# Reshaping a helical minibinder against a bacterial C_GCAxxG_C_C family protein

The starting design was a 66-residue minibinder that laid its second and third helices against a largely helical patch of a bacterial C_GCAxxG_C_C family protein.

Target sequence: MVKDHLAEANELFRSGLNCSQAIVAVFSEEHGFPAETALKIAYPFGRGMGGCGHTCGALTGAMMVIGMKYGTASQNETDKMKLAREKTRRLIEIFESEHGTTLCNDLTGFDQRKLNGPELMAMLPHFHNTCRKFLETVVTFLEEEL

Starting binder: MTERERLLEEIRRVAERIKELEERGDLDPEEEQRLYRELYNLMMAAEEMGDDVFDEGFRIVQKVFQ

Predicted structure:
């Protein structure tokens, strides 16, 4: 009955979704957002944004989920706008406190741009294991704060 | 031959097979997918055996493709 977001996110990540997609996939429908749309939007954020080793995809996925709950298309929803920004800032602060950085290259220890196809495929099991704690941080935050 | 040694030998063989096919330019997309899936599974097994086994397996892949 209670959804195990972390177990499901890890399973989806290992099955081929990138880390940003794994996060939005497990949270999108409970916040009223179509899963297919969420997956499409999240896709370019993998491996630190297009494989460039920048911001961790778990974080960018979590920011999208914050937007699903607290985002607004209206300048008249001042409280939601403020809450979305504050939740995002708090997430970043927690993540940095726990892991020291937000950058995929730093978190994984590998320059994502320098992994050729075979090297990336050989490294994926390690990334699937290493990034589990980053998924855990953001899933825990989303479960507790949203 | 130990399980570790057998696993590392399989990693080398799969990596060399991928390199051979890529250098010839005749890699069938289905065969390419099969070889990469096999490499993934072998490296997963290495990760499960320990960090030292994984690191050696990855070094083997790096040497094949450098």
């Amino acid at each position: 009955m209670v959804k195990d977001h972390l177990a499901e996110a890890n399973e989806l990540f290992r099955s081929g979704l990138n880390c940003s997609q794994a996060i939005v996939a497990v949270f999108s429908e409970e916040h009223g957002f179509p899963a297919e749309t969420a997956l499409k939007i999240a896709y370019p954020f993998g491996r630190g944004m297009g494989g460039c080793g920048h911001t961790c995809g778990a974080l960018t996925g979590a920011m999208m989920v914050i937007g699903m709950k607290y985002g607004t298309a209206s300048q008249n929803e001042t409280d939601k706008m403020k809450l979305a920004r504050e939740k995002t800032r708090r997430l970043i602060e927690i993540f940095e406190s726990e892991h020291g950085t937000t950058l995929c290259n730093d978190l994984t220890g590998f320059d994502q741009r320098k992994l050729n196809g075979p090297e990336l495929m050989a490294m994926l099991p390690h990334f699937h294991n290493t990034c589990r704690k980053f998924l855990e941080t953001v899933v825990t935050f989303l479960e507790e704060e949203l | 031959m130990t399980e570790r040694e057998r696993l590392l030998e399989e990693i080398r063989r799969v990596a060399e097979r991928i390199k051979e096919l890529e250098e010839r330019g005749d890699l069938d997309p289905e065969e390419e997918q099969r070889l990469y899936r096999e490499l993934y599974n072998l490296m997963m097994a290495a990760e499960e055996m320990g960090d030292d086994v994984f690191d050696e397996g990855f070094r083997i892949v790096q040497k094949v493709f450098q």

All structures and outcomes here came from computational prediction, and real binding may differ.

From the binder's second helix, Tyr36, Leu39, Tyr40, Met43, Met44 and Glu47 lined the target between Pro118 and His128. From the third, Phe54, Phe58, Val61 and Phe65 covered target Pro118, Glu119, Ala122, Met123 and His126. Each variant was built on the best design so far, called the baseline, and compared with it.

## 1. Positions 40, 58 and 62

Histidine in place of Tyr40, valine in place of Phe58 and arginine in place of Gln62 sent computed binding sharply down. Tyr40 had rested on target Leu124, Pro125 and His128, hydrogen bonding to the last, while Phe58 covered target Glu119, Ala122 and Met123. The variant had no reliable placement. Shrinking both aromatics probably cost nonpolar contact, though no swap could be blamed individually.

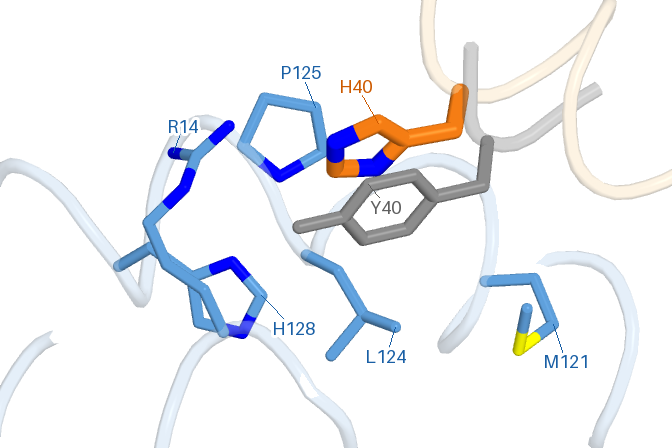
Histidine in place of Tyr40 near target Leu124, Pro125 and His128, with the old side chain gray, the new one orange and target residues blue. Each close-up shows one of several predicted models, with close polar atoms joined by dashes; the discussion ignores those that don't recur across predictions.

## 2. Position 62

Arginine in place of Gln62, on its own, was predicted to be neutral. The glutamine had only grazed target Glu119, whereas arginine formed a salt bridge with it and a hydrogen bond to the backbone of target Lys114. Elsewhere, binder Phe58 lost contact with target Ala122. Polar bonds at an interface edge compete with water, which may explain the lack of gain. The baseline stayed.

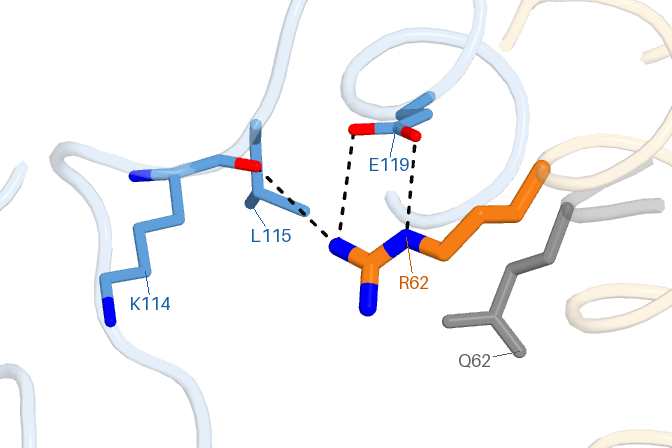
Arginine in place of Gln62, with target Lys114, Leu115 and Glu119.

## 3. Positions 36, 47 and 65

Glutamate in place of Tyr36, tyrosine in place of Glu47 and tryptophan in place of Phe65 were together predicted to be deleterious. Tyr36 and Phe65 had both leaned on target Pro118, and Glu47 on target His126. No trustworthy complex emerged. A carboxylate is a poor substitute for a ring lying against proline, so position 36 was a plausible suspect.

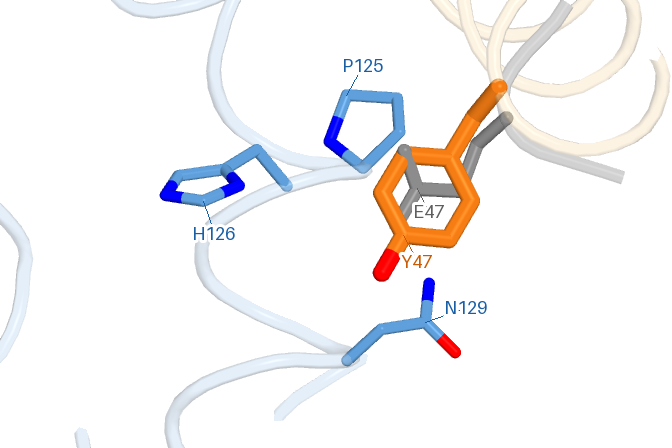
Tyrosine in place of Glu47, with target Pro125, His126 and Asn129.

## 4. Position 54

With tyrosine in place of Phe54, computed binding fell steeply. The phenylalanine had sat against target Met123 and His126, and adding just a hydroxyl left the binder's position uncertain. The likely reading was that this spot lacked either room or a hydrogen-bonding partner for a polar tip.

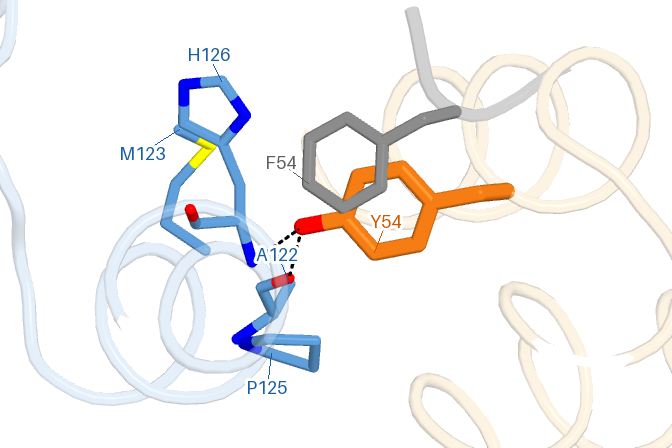
Tyrosine in place of Phe54, with target Ala122, Met123, Pro125 and His126.

## 5. Positions 43, 54 and 58

A variant with phenylalanine in place of Met43, valine in place of Phe54 and asparagine in place of Phe58 was predicted to be strongly deleterious. The original residues had jointly covered the middle of the site, including target Ala122, Met123 and Pro125. No dependable arrangement resulted. Crowding at 43 or lost nonpolar surface at 54 and 58 could each have contributed.

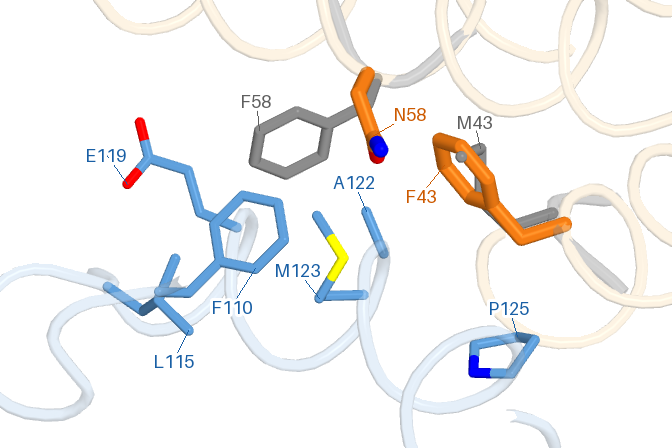
Asparagine in place of Phe58 and phenylalanine in place of Met43, overlaid on the earlier pose near target Glu119, Ala122, Met123 and Pro125.

## 6. Positions 14, 47 and 54

Computed binding went down with isoleucine in place of Val14, phenylalanine in place of Glu47 and methionine in place of Phe54. Val14, on the binder's first helix, had made no consistent target contact, while the other two had met target His126. All the new side chains were nonpolar, but without a credible docked structure the cause stayed unclear.

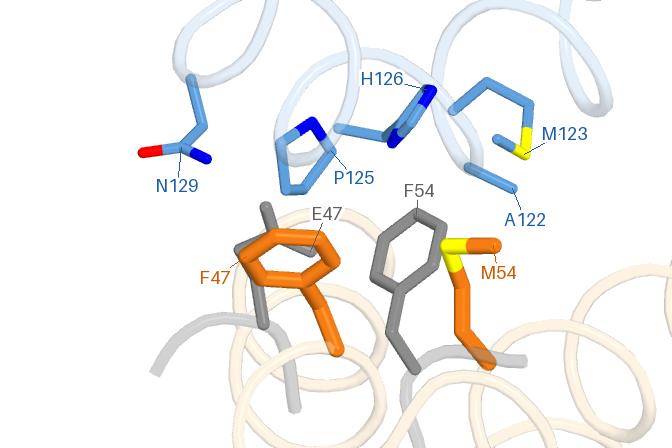
Methionine in place of Phe54 and phenylalanine in place of Glu47, near target Met123, Pro125, His126 and Asn129.

## 7. Positions 40 and 47

Tryptophan in place of Tyr40, paired with arginine in place of Glu47, lowered computed binding greatly. The binder no longer settled convincingly. The larger indole may not have fitted where tyrosine met target Leu124, Pro125 and His128, but the charge reversal beside target His126 could also have mattered.

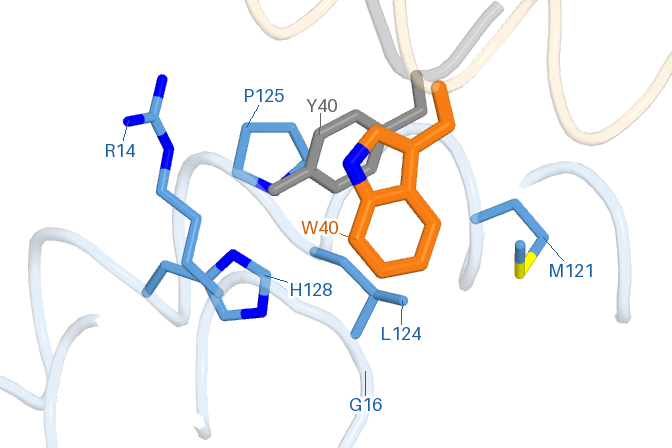
Tryptophan in place of Tyr40, near target Met121, Leu124, Pro125 and His128.

## 8. Position 58

Histidine in place of Phe58 was predicted to be severely deleterious, and gave no reliable binding geometry. Phenylalanine had spanned target Glu119, Ala122 and Met123. Histidine is also a flat ring, but smaller and polar, so this isolated swap suggested that the patch needed hydrophobic bulk.

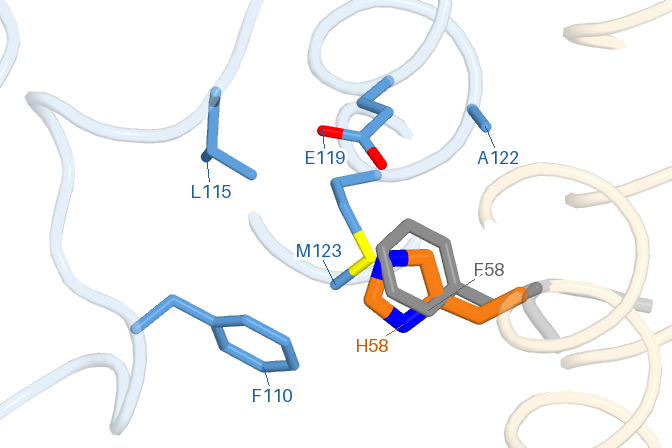
Histidine in place of Phe58, with target Phe110, Leu115, Glu119, Ala122 and Met123.

## 9. Positions 36, 62 and 65

Glutamine in place of Tyr36, glycine in place of Gln62 and tyrosine in place of Phe65 caused a large drop in computed binding. The complex could not be placed with confidence. Both rings on target Pro118 had given way to more polar side chains, and glycine may have loosened the binder's third helix. None of these nine variants displaced the starting design.

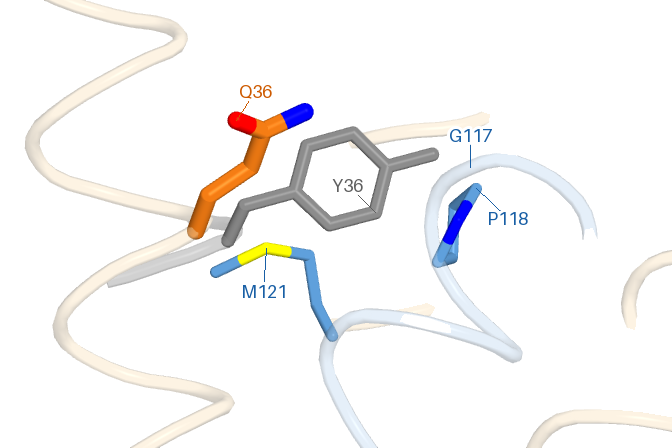
Glutamine in place of Tyr36, with target Gly117, Pro118 and Met121.

## 10. Positions 36 and 47

Phenylalanine in place of Tyr36 and aspartate in place of Glu47 left computed binding about level. Phe36 kept the contacts with target Pro118 and Met121, suggesting that the ring mattered more than the hydroxyl. Asp47 traded contact with target His126 for a hydrogen bond to target Asn129. Neither swap was kept.

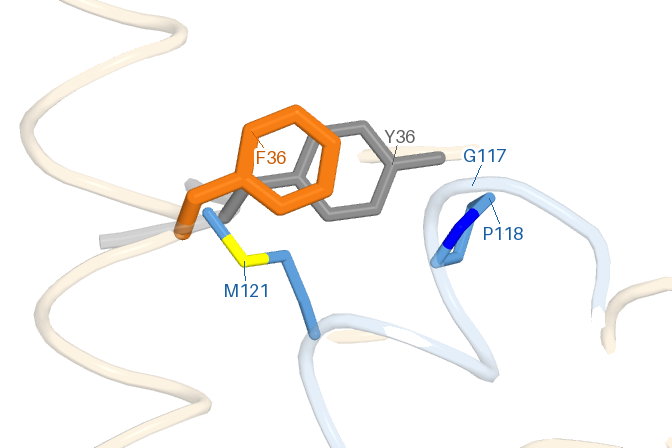
Phenylalanine in place of Tyr36, with target Gly117, Pro118 and Met121.

## 11. Positions 43, 44 and 47

Serine in place of Met43, glutamate in place of Met44 and phenylalanine in place of Glu47 were predicted to be beneficial, and became the new baseline. Phe47 lay across target Pro125, His126 and Asn129, where glutamate had reached only His126. Ser43 still touched target Ala122 and Pro125, while Glu44 merely brushed the proline that methionine had rested on. Binder Phe54 also gained target Ala122 and Pro125, although Leu39 and Phe58 lost that alanine.

The small serine may have let neighboring rings settle closer. Phe47 had also appeared in variant 6, so its value may have depended on the accompanying swaps.

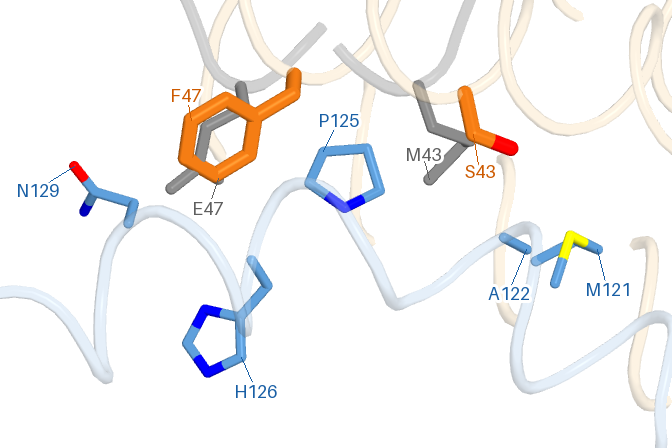
Phenylalanine in place of Glu47 and serine in place of Met43, near target Ala122, Pro125, His126 and Asn129.

## 12. Positions 39 and 54

Computed binding dropped heavily with proline in place of Leu39 and tyrosine in place of Phe54, and the variant was discarded. Leu39 had been touching target Pro118, and Phe54 target Ala122, Met123, Pro125 and His126. No credible complex remained. Proline tends to break helices, and Tyr54 had already fared badly alone.

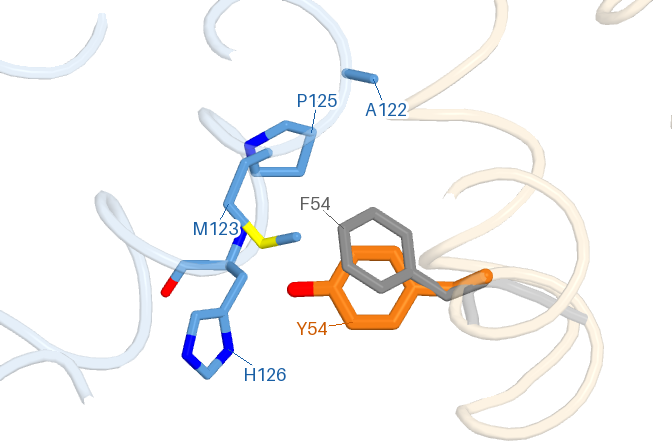
Tyrosine in place of Phe54, overlaid on the earlier pose with target Ala122, Met123, Pro125 and His126.

## 13. Position 55

Methionine in place of Asp55 raised computed binding and was carried forward. Aspartate had made no lasting target contact, and methionine only just reached target Met123. So light a touch hardly explained the gain. Removing a charge near a nonpolar patch, or methionine's greater preference for helices, may have helped.

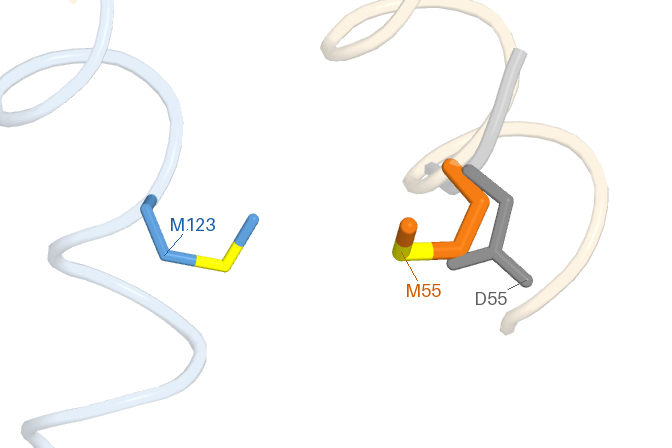
Methionine in place of Asp55, with target Met123.

## 14. Positions 44 and 54

Alanine in place of Glu44 and leucine in place of Phe54 were predicted to be beneficial, and both joined the baseline. Glu44 had by then formed a salt bridge with target Arg14; alanine gave that up and only skimmed target Pro125. Leu54 kept target Met123, Pro125 and His126 but lost Ala122. Binder Ile18 now reached target Pro118, and binder Asp51 hydrogen bonded to target His126, while Tyr40 lost its bond to target His128.

Leucine's compact, nonpolar shape fitted the lesson from Tyr54, though the two swaps could not be credited separately.

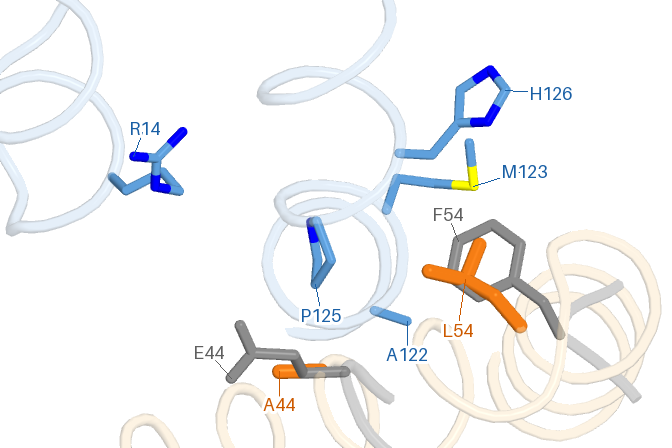
Leucine in place of Phe54 and alanine in place of Glu44, near target Arg14, Met123, Pro125 and His126.

## 15. Position 55

Aspartate in place of Met55, a reversion, brought computed binding down. In this baseline methionine lay against target Phe110 and Met123, whereas aspartate held no steady contact. Binder Asp51 also lost its bond to target His126, and Leu54 its contact with target Met123. Met55 stayed, now favored in two backgrounds.

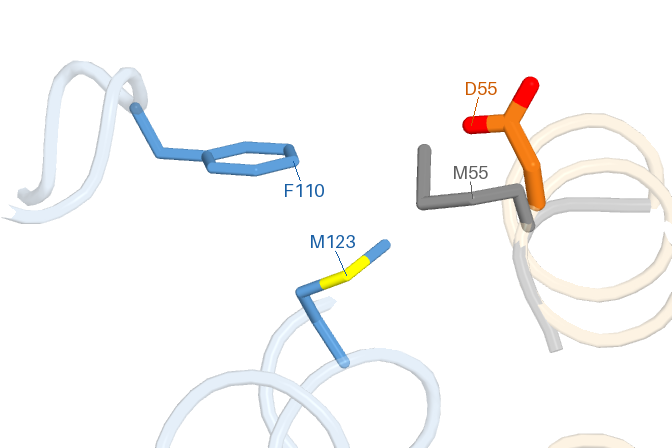
Aspartate in place of Met55, with target Phe110 and Met123.

## 16. Positions 18 and 39

Lysine in place of Ile18 and glutamine in place of Leu39 were predicted to be strongly deleterious. Lys18 still touched target Pro118, while Gln39 kept target Met121 and exchanged Pro118 for Ala122. Contact thus persisted, but polar groups probably suited this hydrophobic surface poorly, and may have disturbed the binder's own core.

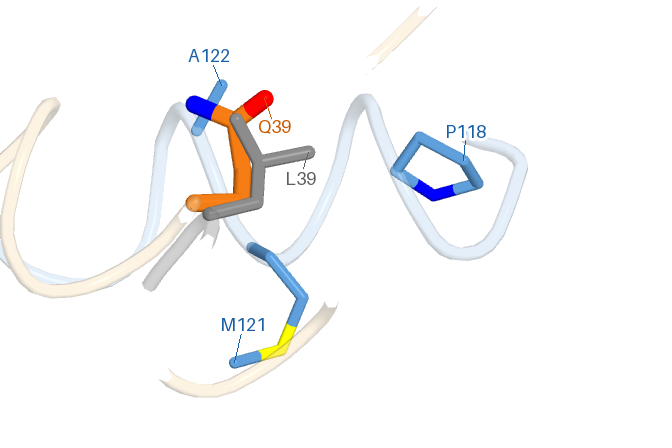
Glutamine in place of Leu39, with target Pro118, Met121 and Ala122.

## What the predictions favor for this target

Variant 14 was the best overall, with computed binding far above the start and a confidently modelled interface. It carried Ser43, Ala44, Phe47, Leu54 and Met55.

Final binder: MTERERLLEEIRRVAERIKELEERGDLDPEEEQRLYRELYNLSAAAFEMGDDVLMEGFRIVQKVFQ

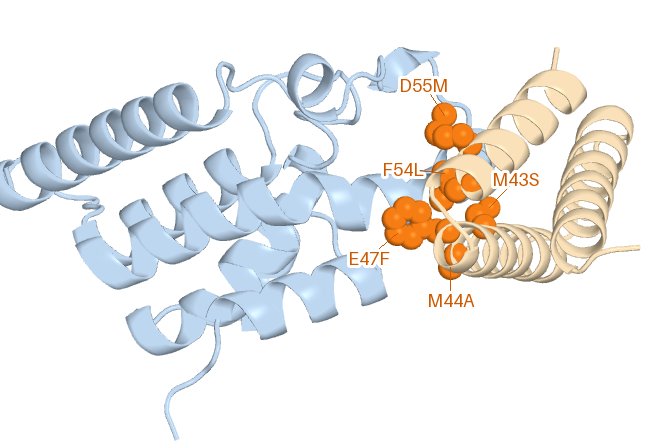
The final complex, with the target pale blue, the binder pale orange and side chains that differ from the start as orange spheres.

The predictions favored broad nonpolar coverage of the target from Pro118 to His126. Binder Ile18, Leu39, Val61, Phe65 and a ring at 36, either tyrosine or phenylalanine, surrounded target Pro118. Tyr40 covered target Met121, Leu124, Pro125 and His128. Small residues at 43 and 44 with phenylalanine at 47 suited target Pro125, on evidence from combined swaps. Around target Met123, the clearest preferences were a nonpolar residue at 54, methionine over aspartate at 55, and phenylalanine over histidine at 58.

The predictions argued against polar side chains at 54, 55 and 58 and, less directly, at 18, 36 and 39, as well as proline or glycine within the contact helices. Salt bridges looked optional: one was added without predicted gain, and another was lost as computed binding rose.